The target, a DNA primase/polymerase bifunctional N-terminal domain-containing protein from Streptomycetaceae: MLRNALSKLRGSDRRHPSEEPRGGRVQLSLPPSMSATLGCDAVGVPARHGFRLMSHLPRTGCVFADADRWWWIVPAGSDLDLDWPEQVMYARGADVPAVRPKLIHSPDSLTPYTPPIPLFLMVCQVAGVAPTWARSAVPAP

The starting design, an 85-residue minibinder: MDFFDREWKRFEKLAKKFNLSPADEEFILNHFSFMKGLKKSLESGLKESNPSKEKKKKFKKEFEEFEEDFVEYMEKKLKEFVEKQ

The predicted pose of the binder on its target:
């Protein structure tokens, strides 16, 4: 039971003002009608690419945005086989470093997902980088 | 000839049949060309990274489903273009 010498100095237990969540992270919340049977990860792309990506993804799942990034919802584990470009942020559990992100697109279906392979290819194309996939771990003998 | 290439040719014929404006024809061409580029990028990446056969099949299947959705989207756009004439 250790107490530092936060003594009775002034007797104040330094009242932390009601603490905001540190780091500015929030969990993206899907509309209640959605079924996230494959889990919920998010792909964050710099906002400057958002409209171009949206215009070429005819079947887009839920998309959230703040001033910095647009976040596409993808199945959990969509980072296991794909090397997302450096400027992209992949957020497991859709726990994103965003400031009050807003849902800017919701699909007509019950599934919240954007297909990760088309999204990955498009992101690489707008970022001007070649797509790279994870390889088999060991060369065959 | 695969599904994507057959659908592209079909849309070119439909654009002529309905006498679409040059801007609407260009919309169709630009979107199919963009999708063709993505398809080539997938094929090139699969060749270079050489993932397992199971992962390769999964990636190809997912992209094929996306191609089907793309064609549905383009059919909706074609209907809009025809109706506005």
């Amino acid at each position: 039971m250790l107490r530092n010498a936060l003594s009775k100095l002034r007797g104040s237990d330094r009242r932390h003002p009601s603490e905001e969540p540190r780091g500015g992270r929030v969990q993206l919340s899907l509309p209640p009608s959605m079924s996230a049977t494959l889990g919920c990860d998010a792909v964050g792309v710099p906002a400057r690419h958002g409209f171009r990506l949206m215009s070429h993804l005819p079947r887009t799942g839920c998309v959230f945005a703040d001033a910095d990034r647009w976040w596409w919802i993808v199945p959990a584990g969509s980072d296991l086989d794909l090397d997302w470009p450096e400027q992209v942020m992949y957020a497991r559990g859709a726990d994103v470093p965003a400031v009050r992100p807003k849902l800017i697109h919701s699909p007509d279906s019950l599934t919240p997902y954007t297909p990760p392979i088309p999204l990955f290819l498009m992101v690489c194309q707008v970022a001007g980088v070649a797509p790279t996939w994870a390889r088999s771990a060991v060369p065959a003998p | 000839m695969d599904f994507f290439d057959r659908e592209w040719k079909r849309f070119e014929k439909l654009a002529k049949k309905f006498n679409l404006s040059p801007a609407d024809e260009e919309f169709i061409l630009n979107h199919f060309s963009f999708m063709k580029g993505l398809k080539k990028s997938l094929e090139s990446g699969l060749k270079e990274s050489n993932p397992s056969k199971e992962k390769k099949k999964k990636f190809k299947k997912e992209f094929e489903e996306f191609e089907e959705d793309f064609v549905e989207y383009m059919e909706k756009k074609l209907k809009e273009f025809v109706e506005k004439q």

The target site combined helical residues (Arg52, Ser55, His56, Pro116 to Pro118, Leu121, Met122 and Gln125) with loop residues (Leu57 to Arg59, Asp81, Pro115, Pro131 and Trp133). The binder faced it with helices 2 and 3 and the loop between them. All structures and effects on binding described here came from computation, not experiment. Each candidate was made from, and compared with, the template, meaning the best design up to that point.

## Candidate 1

Three binder substitutions came together: leucine 46 to isoleucine, lysine 55 to arginine and phenylalanine 66 to glutamate. The predicted hold on the target was looser, with no reliable pose. In the template, Leu46 grazed target Trp133, Lys55 formed a salt bridge with Asp81, and Phe66 lay against Leu57, Pro58 and Pro118. A charge in that nonpolar patch was a plausible cause, though it was not tested alone.

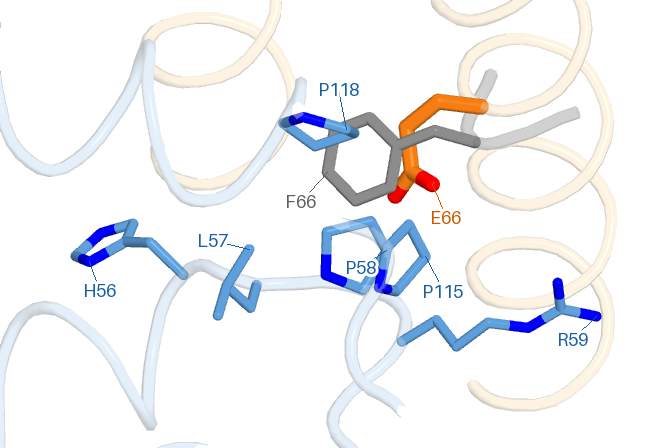
Phenylalanine 66 to glutamate near target Leu57, Pro58 and Pro118, with the old side chain gray, the new one orange and target residues blue. In every panel, a dashed line is a polar contact in that particular model; the text counts only contacts that most of the models share.

## Candidate 2

With phenylalanine 66 to methionine alone, affinity was expected to decrease. No dependable pose emerged. Methionine is nonpolar but flexible, and probably could not replace a flat ring against the target's prolines.

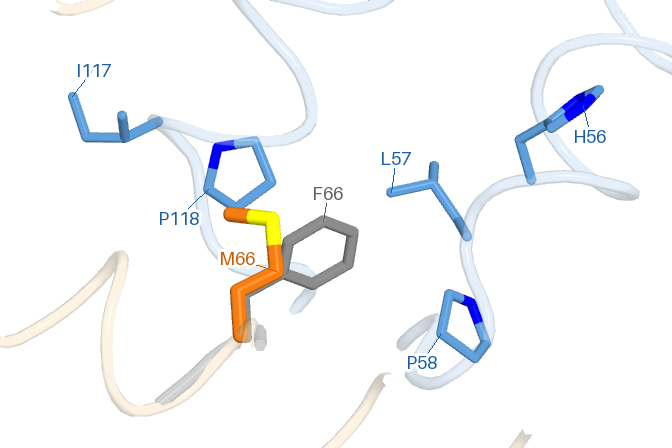
Phenylalanine 66 to methionine, overlaid on the template pose by target Leu57, Pro58 and Pro118.

## Candidate 3

The glutamate 62 to glutamine variant was set against the template, and its predicted binding was inferior. Glu62, on binder helix 3, had lain along target Pro115 to Pro118 and hydrogen-bonded to the Ile117 backbone. Glutamine has a similar shape but gave no settled pose, suggesting that the charged carboxylate was the better partner for that backbone.

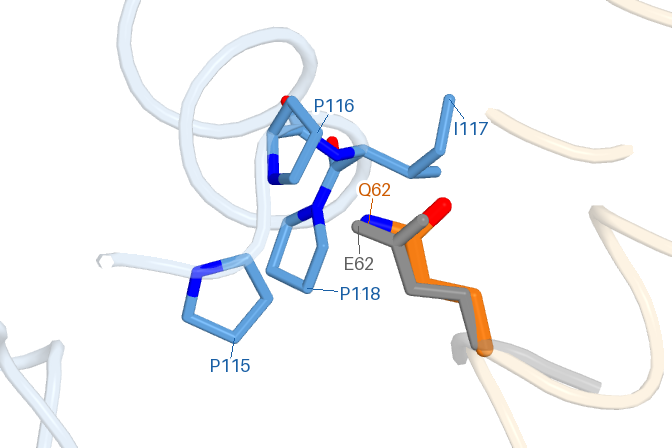
Glutamate 62 to glutamine, overlaid on the template pose by target Pro115 to Pro118.

## Candidate 4

Modeling suggested that the binder lost affinity upon substitution of serine 49 to aspartate. The loop serine had rested on target Trp133, and the variant could not be placed reliably. A negative charge may have been unwelcome beside that ring and near the target's Asp81.

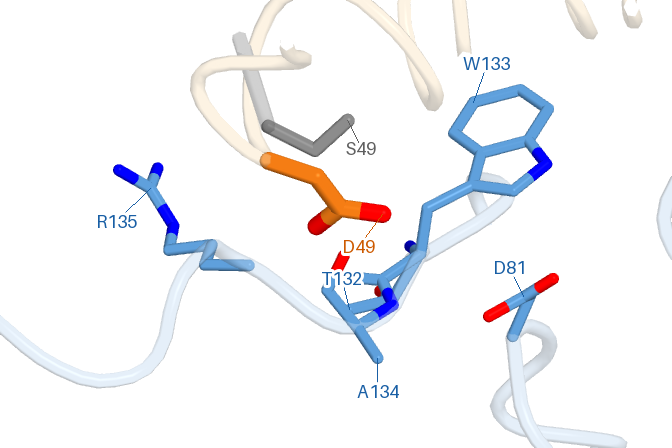
Serine 49 to aspartate, overlaid on the template pose near target Trp133 and Asp81.

## Candidate 5

The substitution was glutamate 62 to methionine, and the predicted hold was looser. The pose was uncertain. Methionine has the length to follow the target's prolines, but presumably could not replace the hydrogen bond to Ile117.

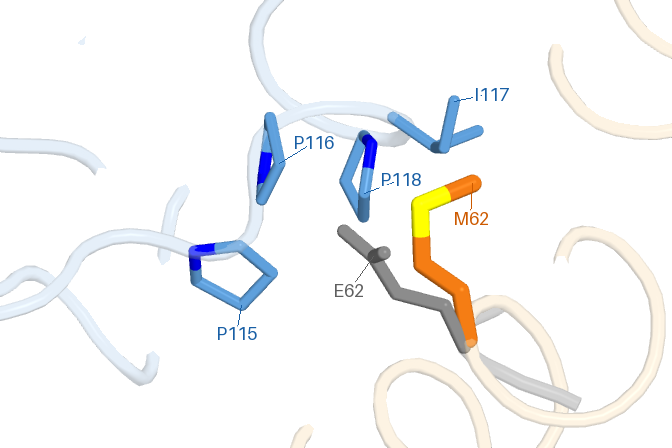
Glutamate 62 to methionine, overlaid on the template pose by target Pro115 to Pro118.

## Candidate 6

With glutamate 62 to phenylalanine, affinity was expected to fall. Again no clear pose was found. A ring can stack on prolines, but here it added bulk and removed the carboxylate, the likely anchor to the target backbone.

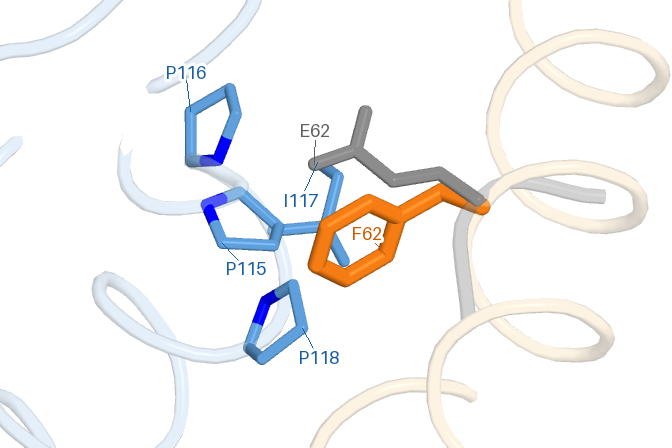
Glutamate 62 to phenylalanine, overlaid on the template pose by target Pro115 to Pro118.

## Candidate 7

A variant combining leucine 38 to isoleucine, serine 49 to aspartate and proline 51 to serine was predicted to bind less well than the template. Its placement was unresolved. Binder Leu38 had sat against target Leu121 and Met122, while Pro51 had no consistent contact. Asp49 had already been unfavorable alone, so little could be inferred about the other two.

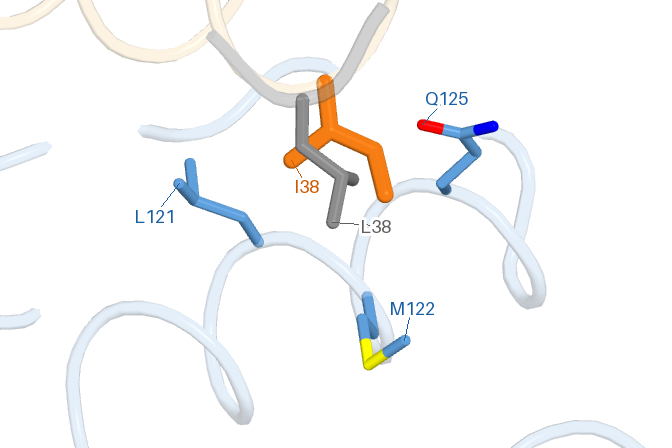
Leucine 38 to isoleucine, overlaid on the template pose by target Leu121, Met122 and Gln125.

## Candidate 8

Modeling suggested that the binder gained affinity with proline 51 to leucine. Where the loop proline had made no lasting contact, leucine reached target Asp81, Trp133 and Ala134. Along binder helix 2, Leu38 also met Gln125, Leu42 met Leu121, and Leu46 settled against Trp133. Covering the tryptophan with a longer nonpolar side chain apparently helped seat the helix. This became the template.

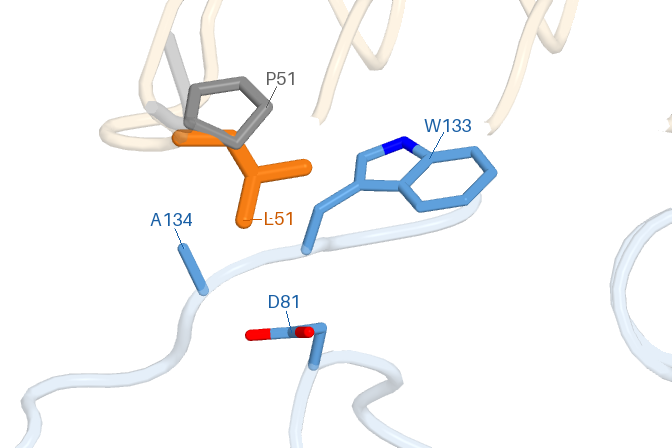
Proline 51 to leucine beside target Asp81, Trp133 and Ala134.

## Candidate 9

The substitution was phenylalanine 59 to aspartate, and the predicted hold was much looser. Phe59, on binder helix 3, had contacted target Asp81, Ile117 and Trp133, and the variant had no reliable pose. In this template, losing the ring's packing and adding a charge near Asp81 may both have been costly.

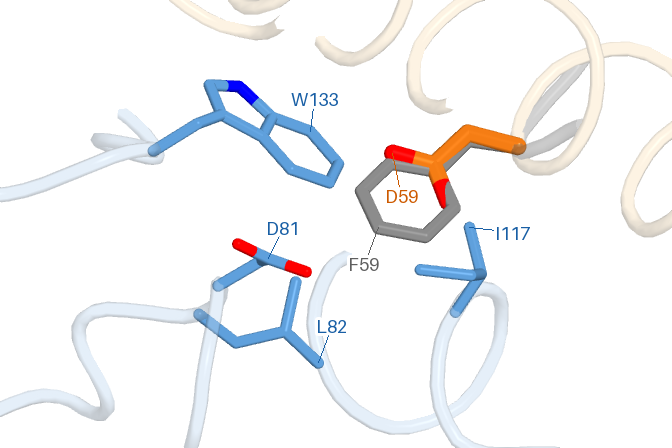
Phenylalanine 59 to aspartate, overlaid on the template pose by target Asp81, Ile117 and Trp133.

## Candidate 10

With histidine 31 to arginine, affinity was expected to increase. Both residues, on binder helix 2, hydrogen-bonded to the backbone of target Ser55 and lay against His56, so the contacts did not explain the gain. Arginine's reach and hydrogen-bond donors may suit a backbone carbonyl better. Arg31 was carried forward.

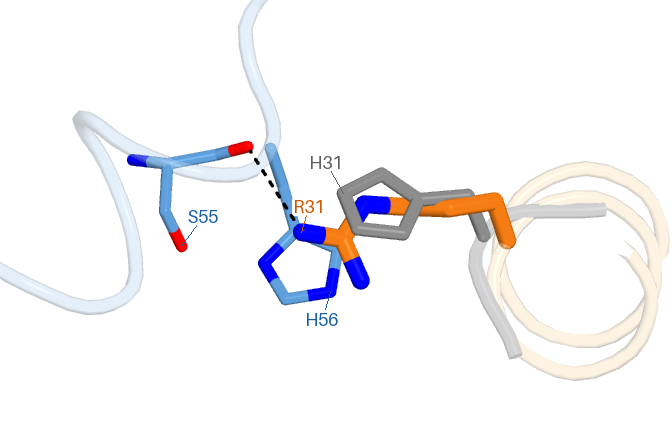
Histidine 31 to arginine beside target Ser55 and His56.

## Candidate 11

The variant with glycine 37 to asparagine, glutamate 54 to lysine and phenylalanine 59 to aspartate was set against the template, and its predicted binding was far superior. Binder position 37 only brushed target Gln125 before and after, and position 54 had no regular contact. Asp59 still touched Ile117, no longer contacted Asp81, and hydrogen-bonded to Trp133, whose ring NH can donate to a carboxylate.

The same aspartate had fared badly in candidate 9, so its effect evidently depended on context. Lys54 may have offset the local negative charge, but Asn37 and Arg31 were also new since then, and no substitution could be credited alone. All three entered the template.

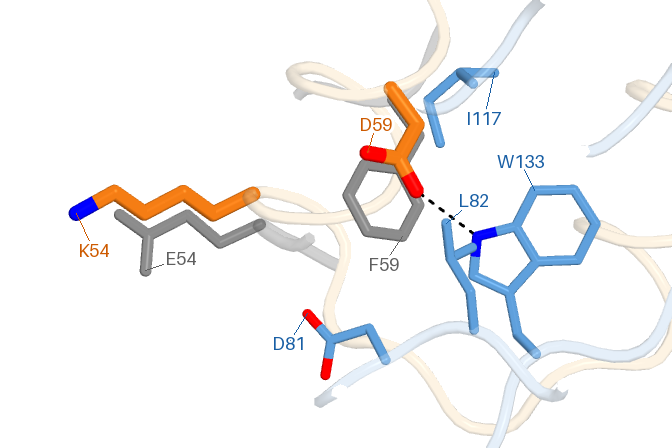
Phenylalanine 59 to aspartate and glutamate 54 to lysine, with target Asp81, Ile117 and Trp133.

## Candidate 12

Modeling suggested that, with glycine 45 to arginine, leucine 46 to isoleucine and tyrosine 73 to phenylalanine, the binder lost much affinity. Gly45 had only skimmed target Pro131 and Trp133, whereas arginine pressed on both and hydrogen-bonded to the Pro131 backbone. Ile46 kept the Trp133 contact and Phe73 the Pro58 contact. However, the pose shifted, and the binder lost Arg31's bond to Ser55 and Phe66's contact with Met122. A local gain seemed to have been paid for elsewhere, though the responsible substitution was not isolated.

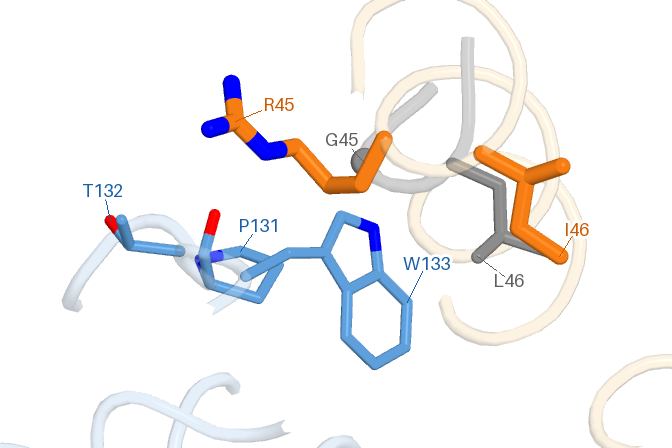
Glycine 45 to arginine and leucine 46 to isoleucine near target Pro131 and Trp133.

## Candidate 13

The substitution was phenylalanine 66 to glutamine, and the predicted hold was much looser. In this template the ring touched target Met122 as well as Leu57, Pro58 and Pro118. Glutamine gave no trustworthy pose, probably because a polar amide covers such a patch poorly.

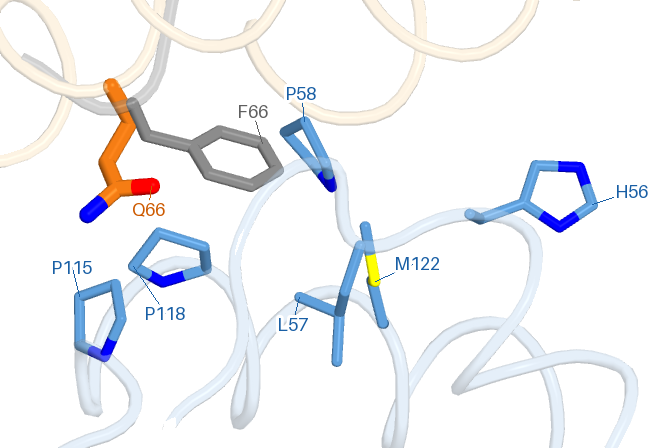
Phenylalanine 66 to glutamine, overlaid on the template pose by target Leu57, Pro58, Pro118 and Met122.

## Candidate 14

With phenylalanine 66 to valine, affinity was expected to drop sharply. The pose was again undetermined. Valine is nonpolar but probably too short to span the patch, which, as with methionine, suggested that size and shape mattered alongside hydrophobicity.

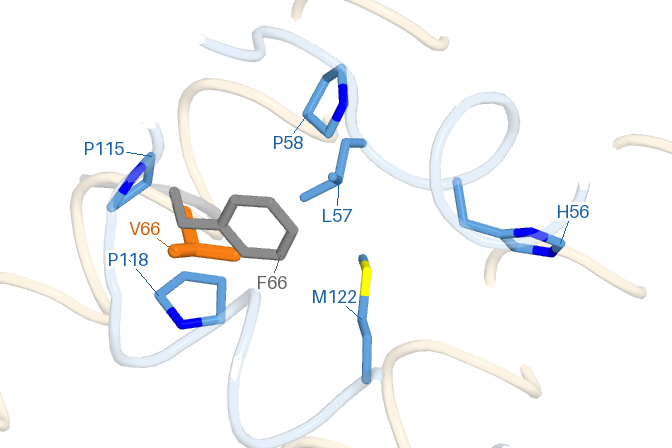
Phenylalanine 66 to valine, overlaid on the template pose by target Leu57, Pro58, Pro118 and Met122.

## Candidate 15

The phenylalanine 63 to alanine variant was far inferior to the template in predicted binding. The ring on binder helix 3 had rested on target Leu121. The variant took a different pose, with Ala63 only glancing Thr60. The ring's bulk may have supported both the interface and the packing of the binder's own helices.

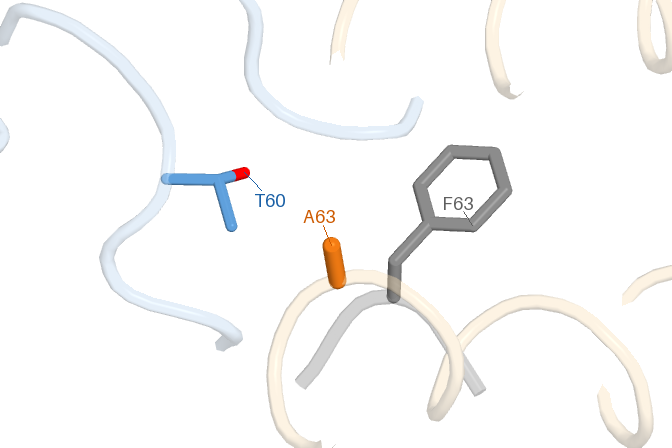
Phenylalanine 63 to alanine near target Thr60, with the template overlaid on the variant's pose.

## Candidate 16

Modeling suggested a large loss of affinity upon substitution of aspartate 69 to glutamate. Binder Asp69 had touched target Pro58 and formed a salt bridge with Arg59, and the variant had no convincing pose. The charge was unchanged, so the extra methylene probably misplaced the carboxylate.

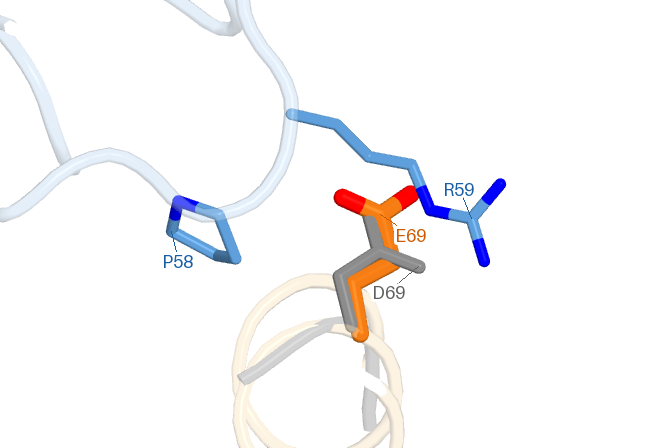
Aspartate 69 to glutamate, overlaid on the template pose by target Pro58 and Arg59.

## Candidate 17

The substitutions were leucine 29 to lysine, glutamate 48 to lysine and tyrosine 73 to methionine, and the predicted hold was tighter. Binder positions 29 and 48 had no sustained target contact in either form, and Met73 lay against target Pro58 as the tyrosine had. The contacts did not account for the gain, nor could it be assigned to one substitution. All three were kept.

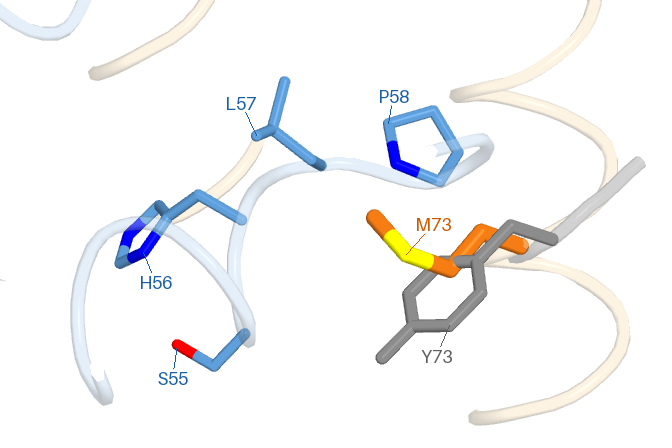
Tyrosine 73 to methionine near target Ser55 to Pro58.

## The resulting design

Candidate 17 was the best overall, with a confidently modeled interface and far better predicted binding than the start. It carried Lys29, Arg31, Asn37, Lys48, Leu51, Lys54, Asp59 and Met73.

Its sequence: MDFFDREWKRFEKLAKKFNLSPADEEFIKNRFSFMKNLKKSLESGLKKSNLSKKKKKKDKKEFEEFEEDFVEMMEKKLKEFVEKQ

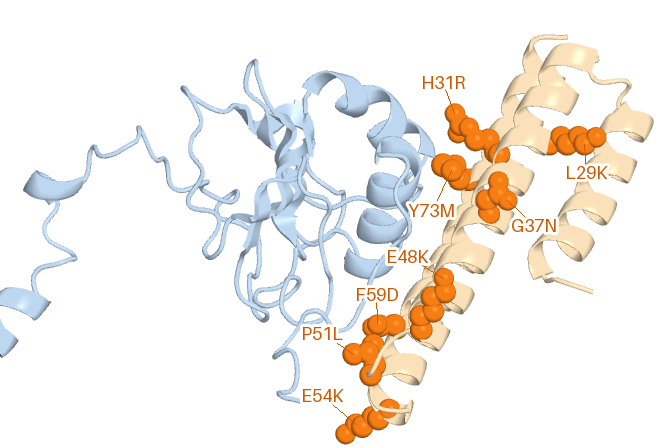
The whole final complex, with the target pale blue, the binder pale orange and side chains that differ from the start as orange spheres.

## What the target wanted

The predictions favored large nonpolar side chains at the center: binder Phe66 across target Leu57, Pro58, Pro118 and Met122, and Phe63 on Leu121. Binder Phe34, Leu38 and Leu42 added cover along the target helix bearing Leu121, though none was varied alone. Around target Trp133, they favored leucine at binder position 51, alongside Leu46 and a small, neutral Ser49. Position 73 kept its contact with Pro58 with either a ring or methionine.

The favored polar contacts appeared to depend on exact fit: binder Glu62 to the Ile117 backbone, Asp69 to Arg59, and Arg31 to the Ser55 backbone and His56. Binder Lys55 retained its salt bridge with Asp81. Asp59, bonded to Trp133, was favored only in a background that included Arg31, Asn37 and Lys54.

The predictions argued against smaller or polar residues at binder position 66, alanine at 63, aspartate at 49, loss of the carboxylate at 62 and a longer acid at 69. They also cautioned against new contacts at the edge that came with a shifted pose and the loss of established ones.